User: How does a minibinder grip a surface where acidic side chains, which favor water, lie among aromatic and aliphatic ones, which avoid it? The target is a STAS domain-containing protein from Planctomycetia.

Target sequence: MSRIVVYLEQQAQRADVVFRLHKVTQKSLEELRTSLATNAPVIELDLFNSDYDFNAGLLRKVMATLGELSIDSRIYELPEGETIDTCTFLDKCQISTEVLANILNEADAEFDRQQGE

Starting binder, 64 residues: NNRPLTEKQKIAKRNYIKNLKAVQRMVDILRTEPMSGKEYDDMAATAIRNAQEATDRFLAVLAE

Backbone model:
């Protein structure tokens, strides 16, 4: 399964950002505040599992919210079995918001193709 | 083998295809990006392992 990890840049340490992310992610304000202060990821999930529809929706909402707020993010797509701490090629796993959207769109299109047989 | 897939098998097939596309993204990086010999070896080994594991999970569902 691909693992998605999202970090925010330092300018995201704002109350409005924390509140908006709280509403979208349902993470507590304190958890989000701590993650931003310590440069911990705001999102960390396995993408292609039985919860794919929830995971994809969450990612799309978070990315849309960050875009509305003009907050830069740092996004990794890690191979199955790797973590931020274990991956020796981490800089090669960094993706843009556009690449993430393409990954989700391709995944949704495969589902629609099978339904339409 | 001409029988329609079960719902569980359809889900496993979709996840298998998504995981193979993730492996293909790793292979595209291996083909196009400069990297150290160690980075290349580690990433190539990970791509091979991920492909094998995805295949094994799908085959296990088909064998049920």
């Amino acid at each position: 399964m691909s693992r998605i990890v999202v970090y925010l840049e330092q300018q995201a340490q704002r109350a409005d950002v924390v509140f908006r992310l709280h509403k979208v992610t349902q993470k507590s304000l304190e958890e989000l505040r701590t993650s931003l202060a310590t440069n911990a990821p705001v999102i960390e999930l396995d993408l292609f599992n039985s919860d794919y529809d929830f995971n994809a929706g969450l990612l799309r909402k978070v990315m849309a919210t960050l875009g509305e707020l003009s907050i830069d993010s740092r996004i990794y797509e890690l191979p199955e079995g790797e973590t931020i701490d274990t991956c020796t090629f981490l800089d090669k796993c960094q993706i843009s918001t556009e690449v993430l959207a393409n990954i989700l769109n391709e995944a949704d299109a495969e589902f629609d193709r099978q339904q339409g047989e | 083998n001409n029988r329609p897939l079960t719902e569980k098998q359809k889900i496993a097939k979709r996840n298998y295809i998504k995981n193979l596309k993730a492996v293909q993204r790793m292979v595209d990086i291996l083909r196009t990006e400069p990297m150290s010999g160690k980075e290349y070896d580690d990433m190539a080994a990970t791509a091979i392992r991920n492909a094998q594991e995805a295949t094994d999970r799908f085959l296990a569902v088909l064998a049920e």

Model: The binder meets that surface with two helices and the loop between them. Every structure and outcome here is computed, and none has been confirmed by experiment. Each trial is compared with the parent sequence, meaning the best design up to that point.

User: Which is predicted to bind more tightly, p.Arg25Asp + p.Ile29Met + p.Glu39Thr or the parent sequence?

Model: The parent sequence, by far. In its first helix, Arg25 forms a salt bridge with target Glu77 and rests against target Ile103, while Ile29 touches target Lys92. Binder Glu39, in the second helix, sits near the like-charged target Asp91. The variant cannot be placed reliably on the target. Putting a negative charge opposite Glu77 is a plausible cause, but three mutations came together.

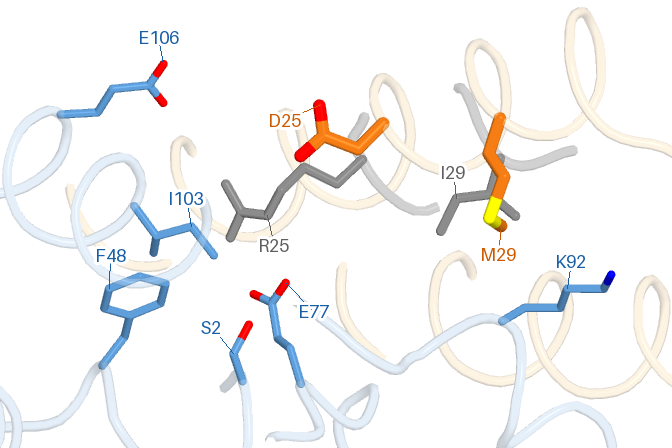
Binder mutations p.Arg25Asp + p.Ile29Met overlaid on the parent's pose, with old side chains gray, new ones orange, and target residues including Glu77, Lys92 and Ile103 blue. Here and below, any dashes link polar atoms that lie close in one sampled model; the text follows the consensus of the predictions, so the two can differ.

User: Does p.Pro34Gln cost any predicted binding?

Model: No, it holds about level. This binder loop residue hydrogen-bonds to target Lys92 through the backbone, a bond that survives the change of side chain. The parent sequence keeps proline.

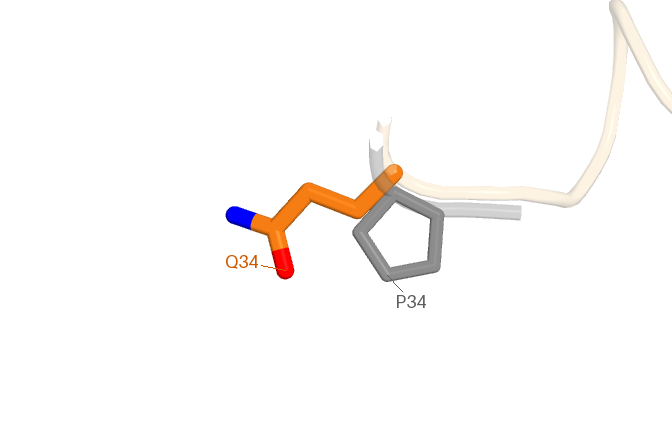
Binder mutation p.Pro34Gln, with no target residue near enough to draw.

User: Quick check on p.Arg25Tyr: predicted gain, loss, or wash?

Model: A large loss. Arginine's contacts with target Glu77 and Ile103 give way to an uncertain binding mode. Tyrosine offers bulk but no positive charge, which suggests that the salt bridge matters.

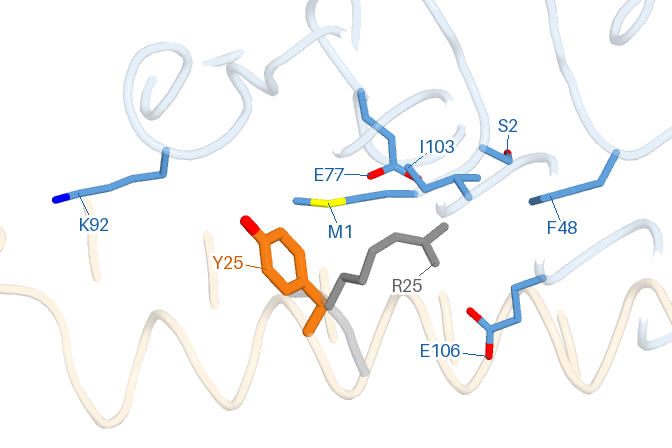
Binder mutation p.Arg25Tyr with target Glu77, Ile103 and Glu106.

User: Does p.Arg49Tyr retain, exceed, or fall short of the parent's modelled binding?

Model: It exceeds it, and becomes the parent sequence. This second-helix position trades a salt bridge with target Glu82 for a ring lying against target Glu80. Elsewhere, binder Met26 gains contact with target Phe89, binder Glu33 pairs with target Lys92, and binder Thr46 hydrogen-bonds to target Glu82. The ring may help the surrounding interface settle.

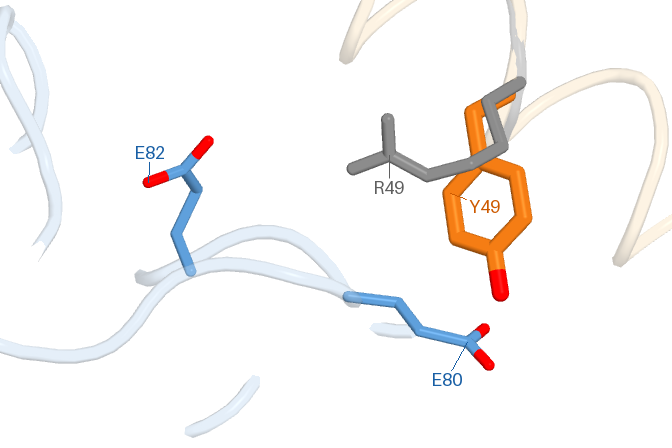
Binder mutation p.Arg49Tyr with target Glu80 and Glu82.

User: Compare p.Ile17Lys + p.Asp42Glu + p.Asn50Tyr with the parent sequence: which is expected to bind more tightly?

Model: The parent, by a wide margin. Binder Ile17 touches target Glu110, binder Asp42 engages target Thr88 and Phe89, and binder Asn50 lies against target Pro79 while hydrogen-bonding to the backbone of neighboring Glu80. The variant has no dependable placement, so the contacts cannot say which mutation is responsible.

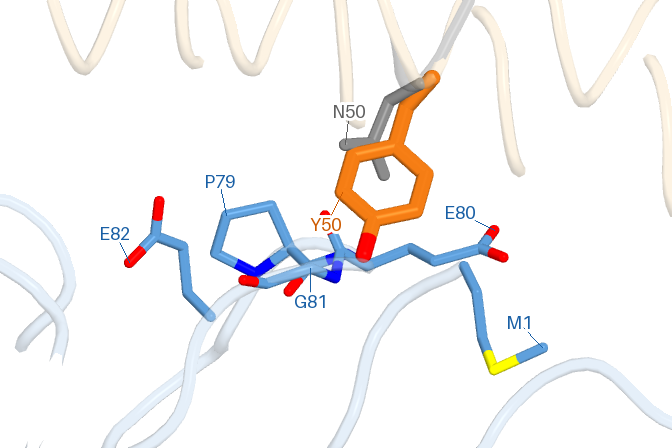
Binder mutation p.Asn50Tyr overlaid on the parent's pose, with target Pro79, Glu80 and Gly81.

User: Does p.Tyr49Gln cost anything?

Model: Yes, much predicted binding is lost. Tyrosine leans on target Glu80, whereas glutamine finds no lasting partner. Binder Arg14, Met26 and Glu33 also lose contacts with target Gln114, Phe89 and Lys92, respectively. Arginine and tyrosine both reach the target's acidic loop, so glutamine may be too short.

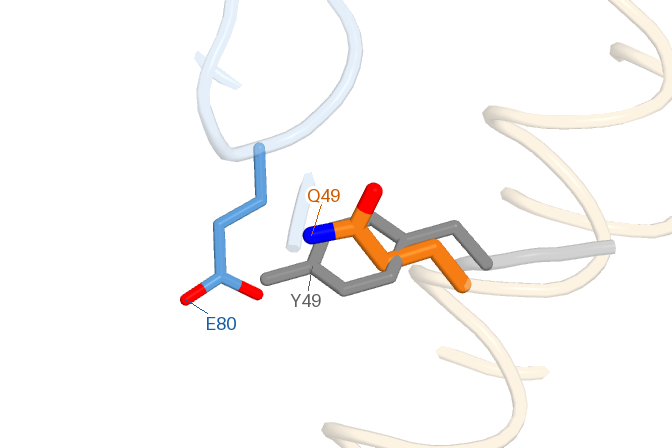
Binder mutation p.Tyr49Gln with target Glu80.

User: Gain, loss, or wash for p.Met26Gln + p.Ile29Glu + p.Arg57Tyr?

Model: A large predicted loss. In the parent, binder Met26 touches target Pro79 and Phe89, binder Ile29 touches target Lys92, and binder Arg57 pairs with target Glu80. No convincing complex emerges for the variant. Making two nonpolar side chains polar could spoil their packing, though no mutation is isolated here.

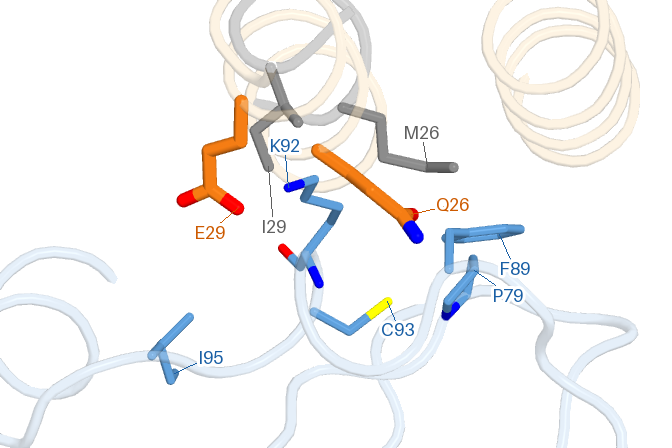
Binder mutations p.Met26Gln + p.Ile29Glu overlaid on the parent's pose, with target Pro79, Phe89 and Lys92.

User: Does p.Lys18Leu retain, exceed, or fall short of the parent's computed binding?

Model: It exceeds it and is carried forward. Either side chain reaches from the binder's first helix to target Phe48 and Ala107. With the partners unchanged, the likely explanation is that leucine suits this nonpolar patch without bringing a charge into it.

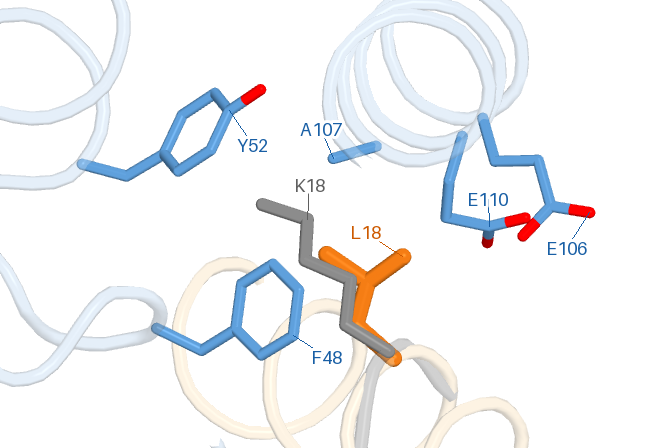
Binder mutation p.Lys18Leu with target Phe48, Tyr52 and Ala107.

User: Which is predicted to bind more tightly, p.Glu7Arg or the parent sequence?

Model: Neither; they look equivalent, and the parent stays. At this spot early in the binder's first helix, neither side chain contacts the target consistently, which probably explains why charge reversal is tolerated.

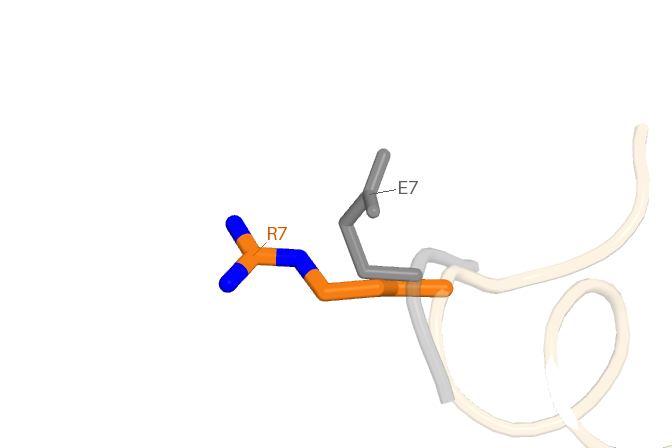
Binder mutation p.Glu7Arg, with no target residue near enough to draw.

User: Is there a cost to p.Ile29Val?

Model: No, predicted binding holds, though the parent keeps isoleucine. Valine still rests against target Lys92, so the extra carbon seems dispensable.

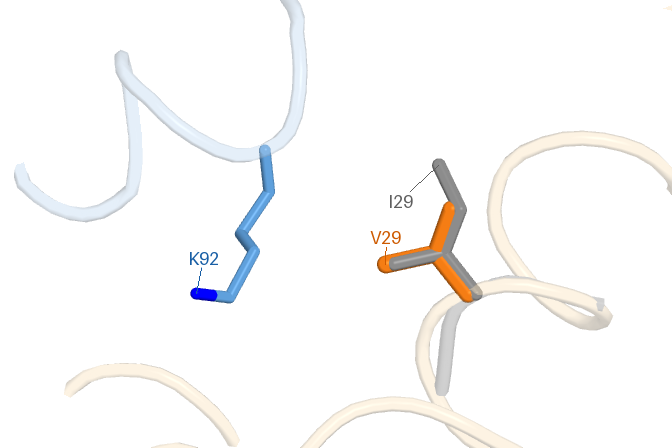
Binder mutation p.Ile29Val with target Lys92.

User: Quick check on p.Lys10Glu + p.Ile17Leu + p.Asn50Lys: gain, loss, or wash?

Model: A predicted loss. Binder position 10 only grazes target Gln114 either way. Binder Leu17 just brushes target Glu110 and Gln114, where isoleucine sat against Glu110. Binder Lys50 keeps the hydrogen bond to the target's Glu80 backbone, but loses its packing there and its bond to target Met1. Binder Tyr49 and Glu53 also stop packing against Glu80, and binder Lys21 nears the like-charged target Arg113. New contacts with target Phe111 and Met1 apparently fail to compensate, and no single mutation can be blamed.

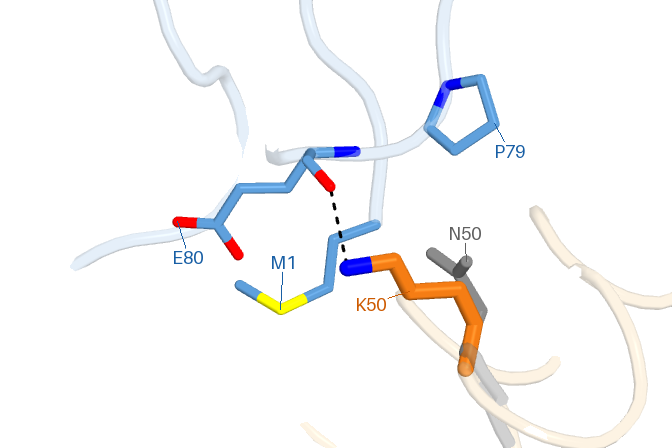
Binder mutation p.Asn50Lys with target Met1, Pro79 and Glu80.

User: Does p.Thr46Val retain, exceed, or fall short of the parent's predicted binding?

Model: It retains it, leaving the parent unchanged. In the binder's second helix, valine keeps threonine's contacts with target Pro79 and Phe89, and touches target Glu82 instead of hydrogen-bonding to it. Their shared branched shape may matter more than the hydroxyl.

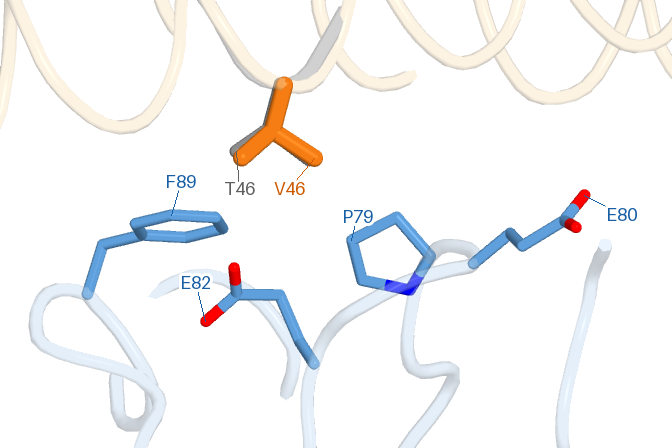
Binder mutation p.Thr46Val with target Pro79, Glu82 and Phe89.

User: Compare p.Lys10Ala + p.Arg25Gln + p.Glu33Asp with the parent sequence: which has tighter modelled binding?

Model: The parent, by far. Its Lys10 merely skims target Gln114, but its Arg25 forms salt bridges with target Glu77 and Glu106, and its Glu33 with target Lys92. The variant's placement is unreliable. Losing arginine fits the earlier results, although the shorter acid at binder position 33 could contribute.

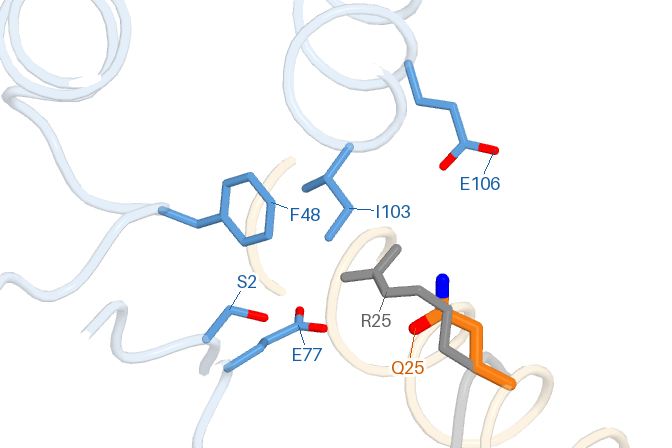
Binder mutation p.Arg25Gln overlaid on the parent's pose, with target Glu77, Ile103 and Glu106.

User: Does p.Arg57Ile cost anything?

Model: No, computed binding holds, and the parent stays as it is. The salt bridge from the binder's second helix to target Glu80 disappears, and isoleucine hardly reaches target Met1. Among other shifts, binder Glu53 no longer crowds Glu80, so reduced repulsion may offset the missing bridge.

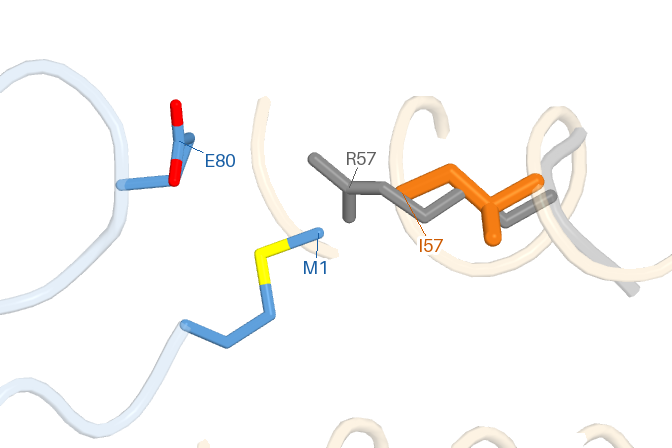
Binder mutation p.Arg57Ile with target Met1 and Glu80.

User: Gain, loss, or wash for p.Leu18Met + p.Asn19Asp + p.Ile29Val?

Model: A predicted gain, and all three enter the parent sequence. Binder Met18 keeps target Phe48 and Ala107 and extends to Ile103 and Glu106. Binder Asp19 rests against target Met1, replacing a hydrogen bond to its backbone, and binder Val29 still touches target Lys92. Binder Lys13 gains contact with target Gln114, and binder Arg14 with target Tyr52 and Ala107, while binder Arg25 and Asn50 lose their bonds to target Glu106 and Met1, respectively. Valine alone is neutral, which points toward the other two mutations without separating them.

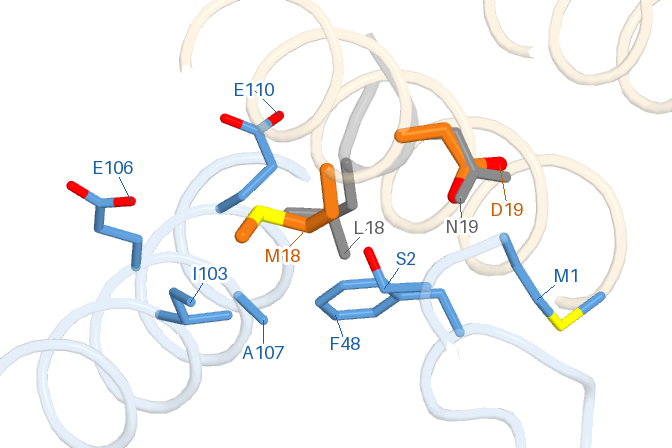
Binder mutations p.Leu18Met + p.Asn19Asp with target Met1, Phe48, Ile103 and Ala107.

User: Does p.Asn50Leu retain, exceed, or fall short of the parent's expected binding?

Model: It falls far short. Leucine touches target Met1 and Pro79, but its side chain cannot make asparagine's hydrogen bond to the target's Glu80 backbone. Binder Asn15, Met26 and Thr46 lose contacts too. Since the sizes are similar, the missing amide is the likely cause.

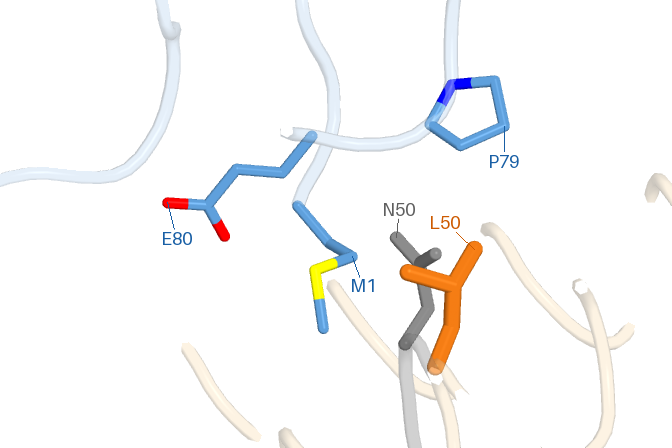
Binder mutation p.Asn50Leu with target Met1, Pro79 and Glu80.

User: Which is predicted to bind more tightly, p.Arg25Glu or the parent sequence?

Model: The parent, by a large margin. Arginine pairs with target Glu77 and lies against target Ile103, whereas the variant has no trustworthy bound arrangement. Glutamate presumably turns attraction into repulsion.

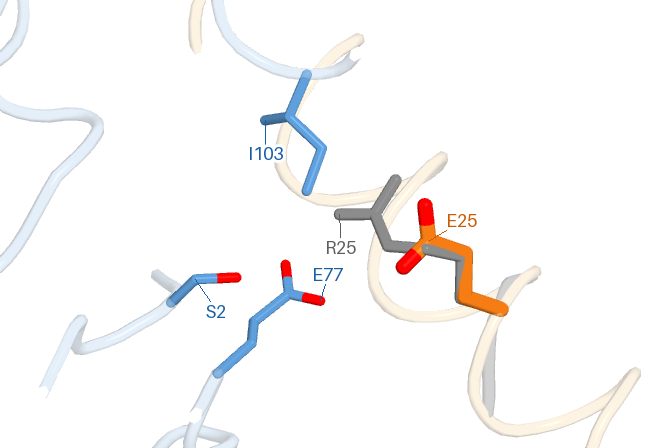
Binder mutation p.Arg25Glu overlaid on the parent's pose, with target Ser2, Glu77 and Ile103.

User: Where does that leave the design?

Model: The best overall carries p.Lys18Met + p.Asn19Asp + p.Ile29Val + p.Arg49Tyr relative to the start. Its predicted binding is far better, and its interface is modelled with confidence.

Final binder: NNRPLTEKQKIAKRNYIMDLKAVQRMVDVLRTEPMSGKEYDDMAATAIYNAQEATDRFLAVLAE

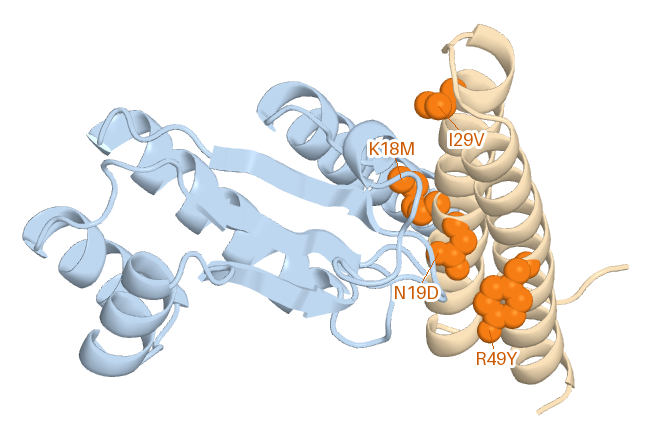
The whole final complex, with the target pale blue, the binder pale orange, and side chains that differ from the start as orange spheres.

User: What does this target want from a binder?

Model: On the binder's first helix, the predictions favor arginine at position 25, facing target Glu77, and a nonpolar leucine or methionine at 18, against target Phe48 and Ala107. On the second, they favor tyrosine at 49 to lie against target Glu80, and asparagine at 50 to hydrogen-bond to that residue's backbone.

Binder positions 7, 29, 34, 46 and 57 each tolerate the single mutation tried. Binder Ile17, Met26, Glu33 and Asp42 change only within losing combinations, so keeping them is prudent, though their individual importance is unresolved. The predictions argue against a neutral or acidic replacement for binder Arg25, lysine at 18, glutamine at 49, and a side chain at 50 that cannot hydrogen-bond.